The starting design is an 86-residue helical minibinder that rests its second and third helices against a thioredoxin-dependent peroxiredoxin from Actinomycetota. All structures and effects described here are predictions, and none comes from a binding measurement.

Target sequence: MPVIGEIATKFTLPGIDKGERRDYTLDEFLGRKVVLAFYPGDNTPGCTRQLCSYRDAFADLSSLDAVVLGISAQDIESHKGFAEKNGFEFPLLTDGDLKVAKEYGAKGPLGIKRSLFILDREGRVTYRHVAALVGVTYKGAETLTAELSKID

Starting design: DPARYEFRRSDERRIRRLLRYYLREMREGEEYSYRVLLISVAEEMARRFLREHGEEAYGEVEKFERELLRMIRRILREVEREMRRQ

On helix 2, binder Ile39 touches target Pro40 and Thr44, while binder Glu43 forms a salt bridge with target Arg114. Helix 3 runs along the target's Leu133–Thr137 loop, and both helices reach target Leu110. Each mutant is built on the working design, the best so far, and compared with it.

The first mutant is Glu65Ala. This helix 3 glutamate hydrogen-bonds to the target backbone from Leu133 to Val136. Predicted affinity is far lower, and the binder has no reliable placement. A carboxylate can accept hydrogen bonds from a run of backbone NH groups, so alanine probably removes an anchor.

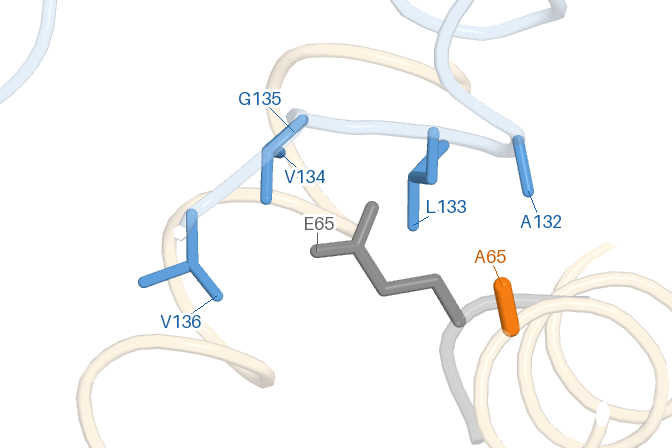
Glu65Ala overlaid on the earlier pose beside target Ala132–Val136, with the old side chain gray, the new one orange and target residues blue. Only one of the repeated predictions is pictured each time, with dashes for its possible hydrogen bonds; some don't hold up in repeat predictions, and the text doesn't count them.

Ile39Gln comes paired with Leu76Phe. Ile39 lies against target Pro40 and Thr44, and Leu76 on helix 3 only grazes target Pro109. The mutant ranks far worse, with no dependable pose. Polar glutamine may suit this largely nonpolar spot poorly, though the phenylalanine could also contribute.

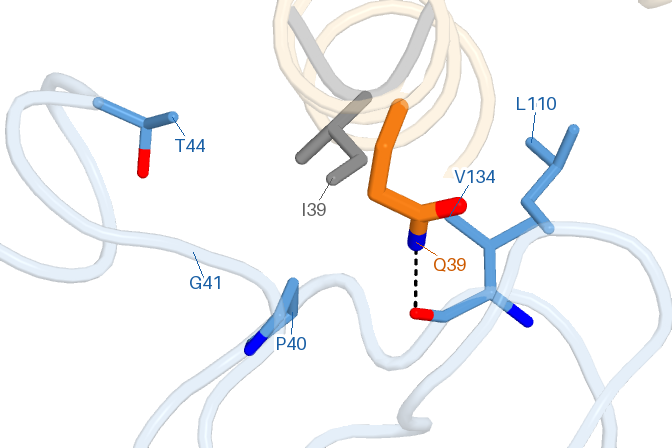
Ile39Gln with target Pro40, Gly41, Thr44, Leu110 and Val134.

Glu62Pro and Ile72Met both alter helix 3, where Glu62 brushes target His129 and Ala132, and Ile72 contacts target Pro109 and Leu110. The modelled interface deteriorates sharply and the docking becomes uncertain. Proline may distort the helix just ahead of Glu65, but its effect cannot be separated from methionine's.

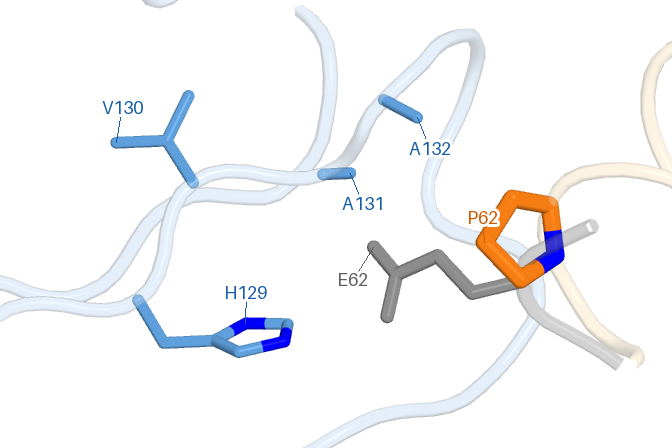
Glu62Pro beside target His129–Ala132.

Glu65Leu replaces the glutamate that holds the target's loop backbone with a nonpolar residue of similar size. It ranks much worse and yields no trustworthy pose. Together with alanine, this suggests that filling the space cannot substitute for the hydrogen bonds.

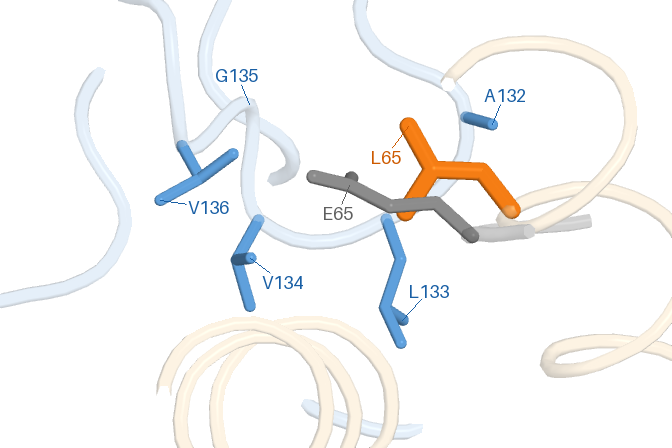
Glu65Leu overlaid on the earlier pose, with target Ala132–Val136.

Glu31Gln removes a charge from a binder loop residue that has no lasting contact with the target. Predicted affinity is higher, and this becomes the working design. Gln31 also stays clear of the target, but the binder shifts. Its Ser40 meets target Pro45, and its Glu43 hydrogen-bonds to target Thr44 and presses against Gly46. Binder Arg35 and Leu38 lose their nonpolar contact with target Leu110, and Glu43 leaves target Val134. The contacts do not explain how the substitution causes this shift.

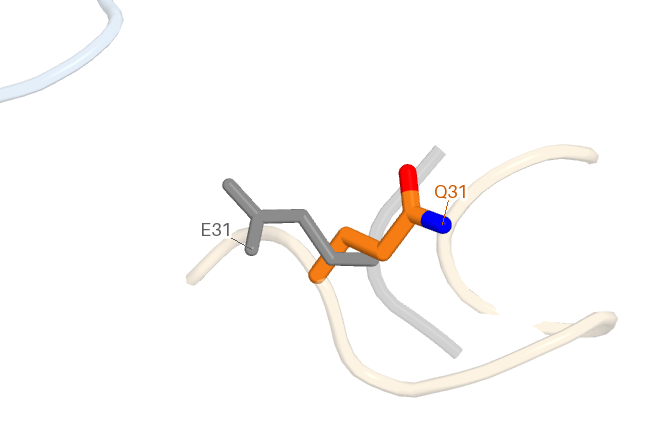
Glu31Gln, with the old binder overlaid on the new pose and no target residue near enough to draw.

Next come Met26Phe on helix 1 and Leu37Val on helix 2, where neither original residue touches the target consistently. The modelled interface improves, so both are kept. Phe26 reaches target Asn43, while Val37 makes no regular contact. Binder Tyr22 now meets target Pro45, and binder Arg35 returns to target Leu110. The rigid aromatic ring plausibly helps bring helix 1 into the interface, although valine may help indirectly.

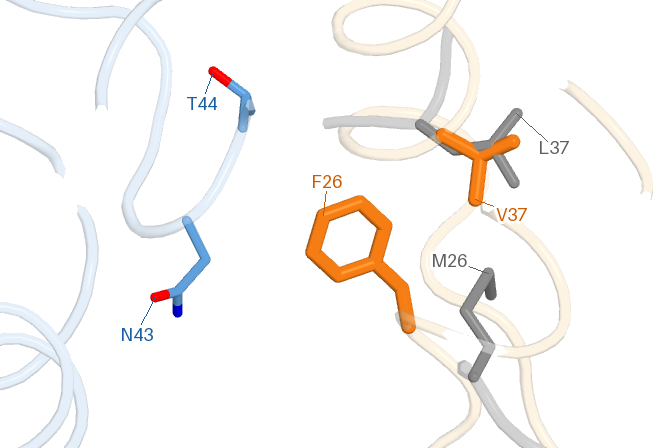
Met26Phe and Leu37Val, with the old binder overlaid on the new pose and target Asn43 and Thr44 drawn.

Tyr22Asp and Phe26His change the helix 1 residues that rest on target Pro45 and Asn43, respectively. This pair ranks far worse. Neither new side chain stays on the target, and the pose moves. Binder Leu38, Glu43 and Leu68 gain contacts, but Arg35 loses its hydrogen bonds to the target backbone and Ile39 leaves target Val134. Smaller, more polar residues probably cover this surface less well.

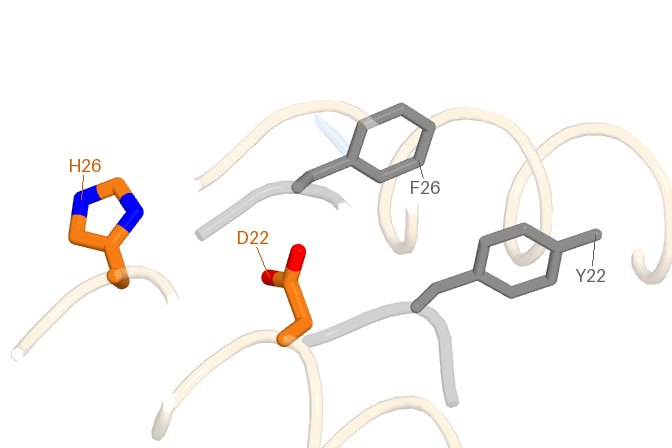
Tyr22Asp and Phe26His, with the old binder overlaid on the new pose and no target residue within drawing range.

Ala46Ser on helix 2 is combined with Tyr58Leu on helix 3. The original residues touch target Val136 and Thr137, respectively. Predicted affinity is much lower, and no clear binding position emerges. A hydroxyl may be unwelcome against valine, or leucine may lack tyrosine's reach.

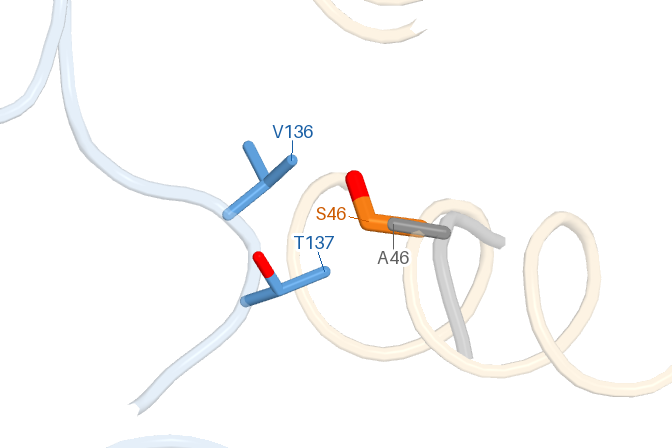
Ala46Ser overlaid on the earlier pose, near target Val136 and Thr137.

Glu65Arg reverses the charge of the residue bonded to the target's Leu133–Val136 backbone. The mutant ranks far worse and cannot be placed with confidence. Arginine donates hydrogen bonds where the loop appears to need an acceptor, a requirement that also fits alanine and leucine.

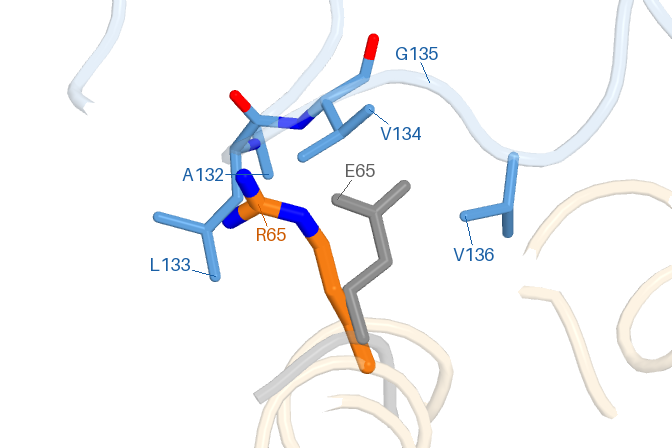
Glu65Arg overlaid on the earlier pose, with target Ala132–Val136.

Arg35Ser and Val36Leu alter neighbors on helix 2. Arg35 touches target Leu110 and hydrogen-bonds to the backbone of both Leu110 and Pro40, while Val36 touches target Thr44. The mutant ranks better and becomes the working design. Ser35 keeps the Leu110 contact without the hydrogen bonds, and Leu36 spans target Gly41 and Thr44. Binder Phe26 extends to target Thr44, and binder Leu38 and Ile39 settle against target Leu110. Closer nonpolar packing seems to outweigh the lost bonds, though neither substitution is tested alone.

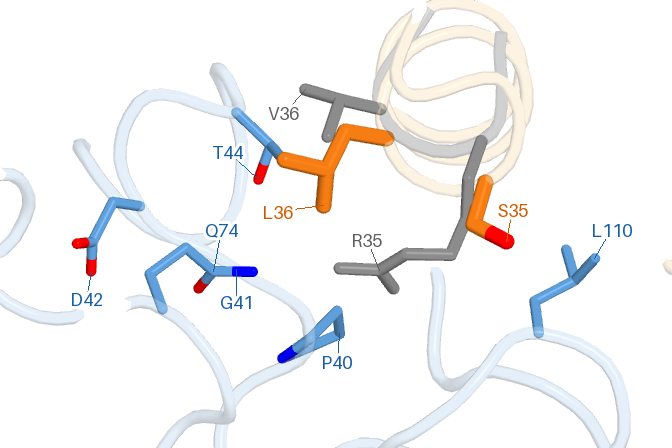
Arg35Ser and Val36Leu with target Pro40, Gly41, Asp42, Thr44, Gln74 and Leu110.

Phe26Lys is paired with Ile39Phe. Phe26 covers target Asn43 and Thr44, and Ile39 sits among target Pro40, Thr44, Leu110 and Val134. The modelled interface deteriorates greatly. Lys26 leaves the target and Phe39 loses Thr44. The binder shifts, gaining contacts at target Val134 and Val136 while its Tyr22 and Ser40 lose target Pro45 and its Leu36 loses Thr44. Losing one ring, crowding in another, or both may loosen this side of the site.

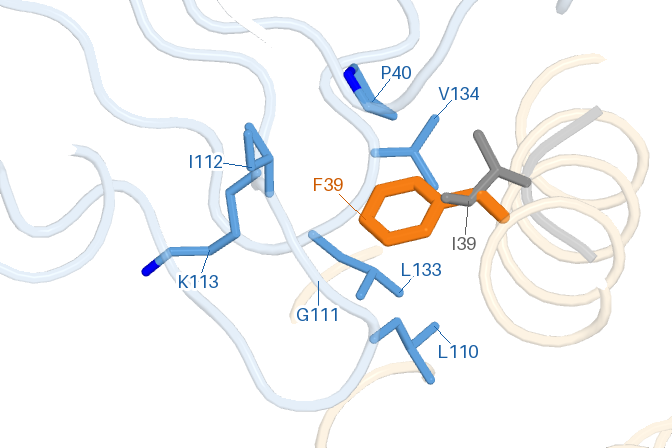
Ile39Phe with target Pro40, Leu110–Lys113, Leu133 and Val134.

Ile39Gly and Leu50Thr shrink the same nestled isoleucine and a helix 2 leucine that only skims target Thr137. Predicted affinity is far lower. Gly39 retains just a faint contact with target Val134, Thr50 has no stable contact, and binder Leu38 loses target Leu110. Glycine likely leaves a cavity and weakens the helix, although threonine may add to the loss.

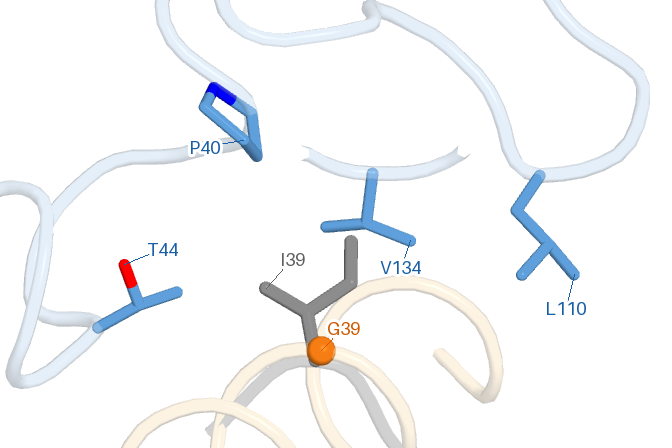
Ile39Gly with target Pro40, Thr44, Leu110 and Val134.

Glu44Met changes a helix 2 residue that lies against target Pro45 and forms a salt bridge with target Arg49. It ranks much worse. Met44 still touches Pro45, which points to the missing salt bridge as the cause. Binder Arg47 is also near target Arg49, so the glutamate may help offset their repulsion.

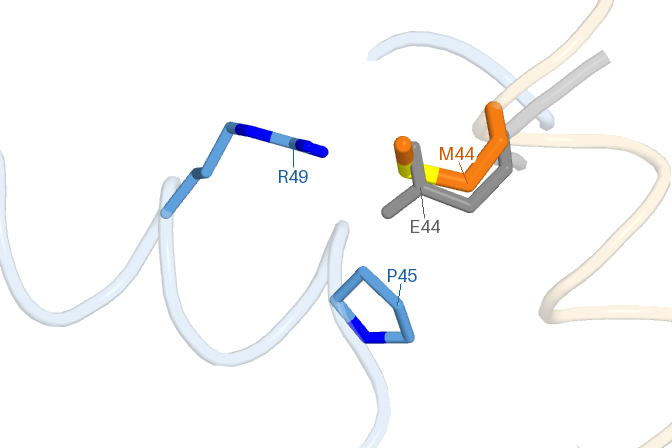
Glu44Met with target Pro45 and Arg49.

Leu36Phe comes with Leu69Glu. Leu36 contacts target Gly41 and Thr44, and Leu69 on helix 3 contacts target Leu110. The modelled interface deteriorates severely, leaving the pose unresolved. Phenylalanine may be too bulky where valine and leucine fit, and a charge against Leu110 is probably costly.

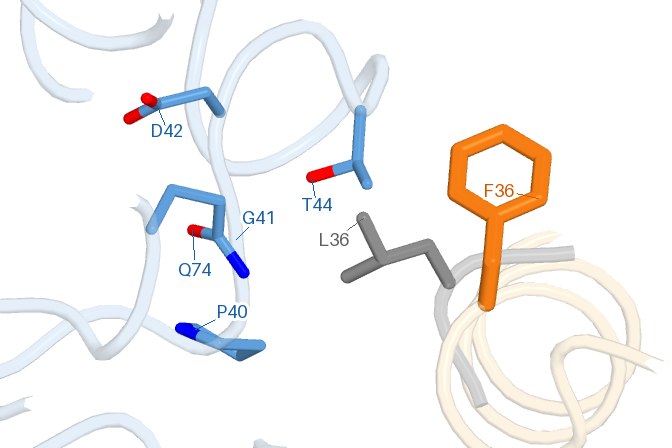
Leu36Phe with target Pro40, Gly41, Asp42, Thr44 and Gln74.

Tyr22Pro replaces the helix 1 ring that lies on target Pro45. Predicted affinity is much lower. Pro22 makes no sustained contact, binder Phe26 loses target Asn43 and Thr44, and binder Arg66 loses target Leu133. Like aspartate, proline lacks the aromatic face that suits Pro45, and it may also bend helix 1.

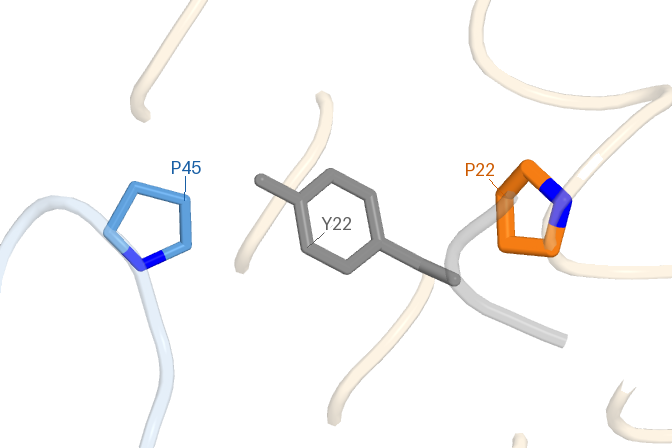
Tyr22Pro with target Pro45.

Ile39Leu and Glu65Tyr change the isoleucine among target Pro40, Thr44, Leu110 and Val134, and the glutamate bonded to the target's Val134–Val136 backbone. The mutant ranks far worse, without a credible pose. Given the other substitutions at position 65, losing the carboxylate could be enough, so this says little about leucine at 39.

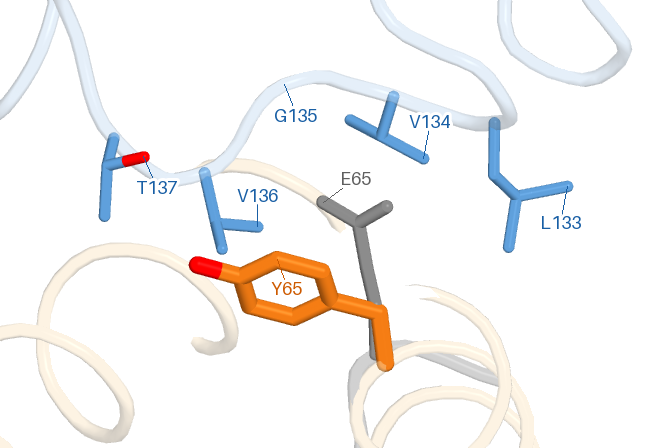
Glu65Tyr overlaid on the earlier pose, with target Leu133–Thr137.

The best design carries Met26Phe, Glu31Gln, Arg35Ser, Val36Leu and Leu37Val. It ranks far better than the start, and its interface is modelled with confidence.

Final design: DPARYEFRRSDERRIRRLLRYYLREFREGEQYSYSLVLISVAEEMARRFLREHGEEAYGEVEKFERELLRMIRRILREVEREMRRQ

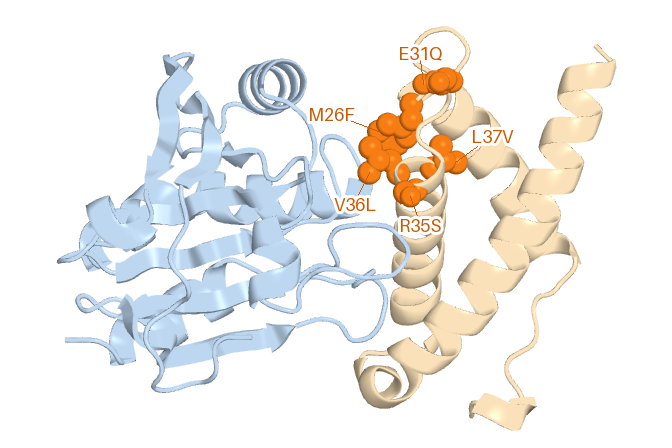
The whole final complex, with the target pale blue, the binder pale orange and the side chains that differ from the start as orange spheres.

The predictions favor well-placed carboxylates around a close-fitting nonpolar center. Binder Glu65 holds the target's Val134–Val136 backbone, and Glu44 pairs with target Arg49; single substitutions support both. Binder Glu43 bonds to target Thr44, Gly46 and Arg114, though it is never varied.

At the center, the models favor isoleucine at binder position 39, with the caution that every replacement came with another change. Leucines at 38 and 69 and a small serine at 35 meet target Leu110, Leu36 covers target Gly41 and Thr44, and Ala46 rests on target Val136. Aromatic residues at binder positions 22 and 26 extend the interface over target Asn43–Pro45.

The predictions argue most directly against giving up the acids at 44 and 65 or putting proline at 22. Paired substitutions also caution against polar or charged residues on the nonpolar contacts, extra bulk at 36 or 39, glycine at 39 and proline within helix 3.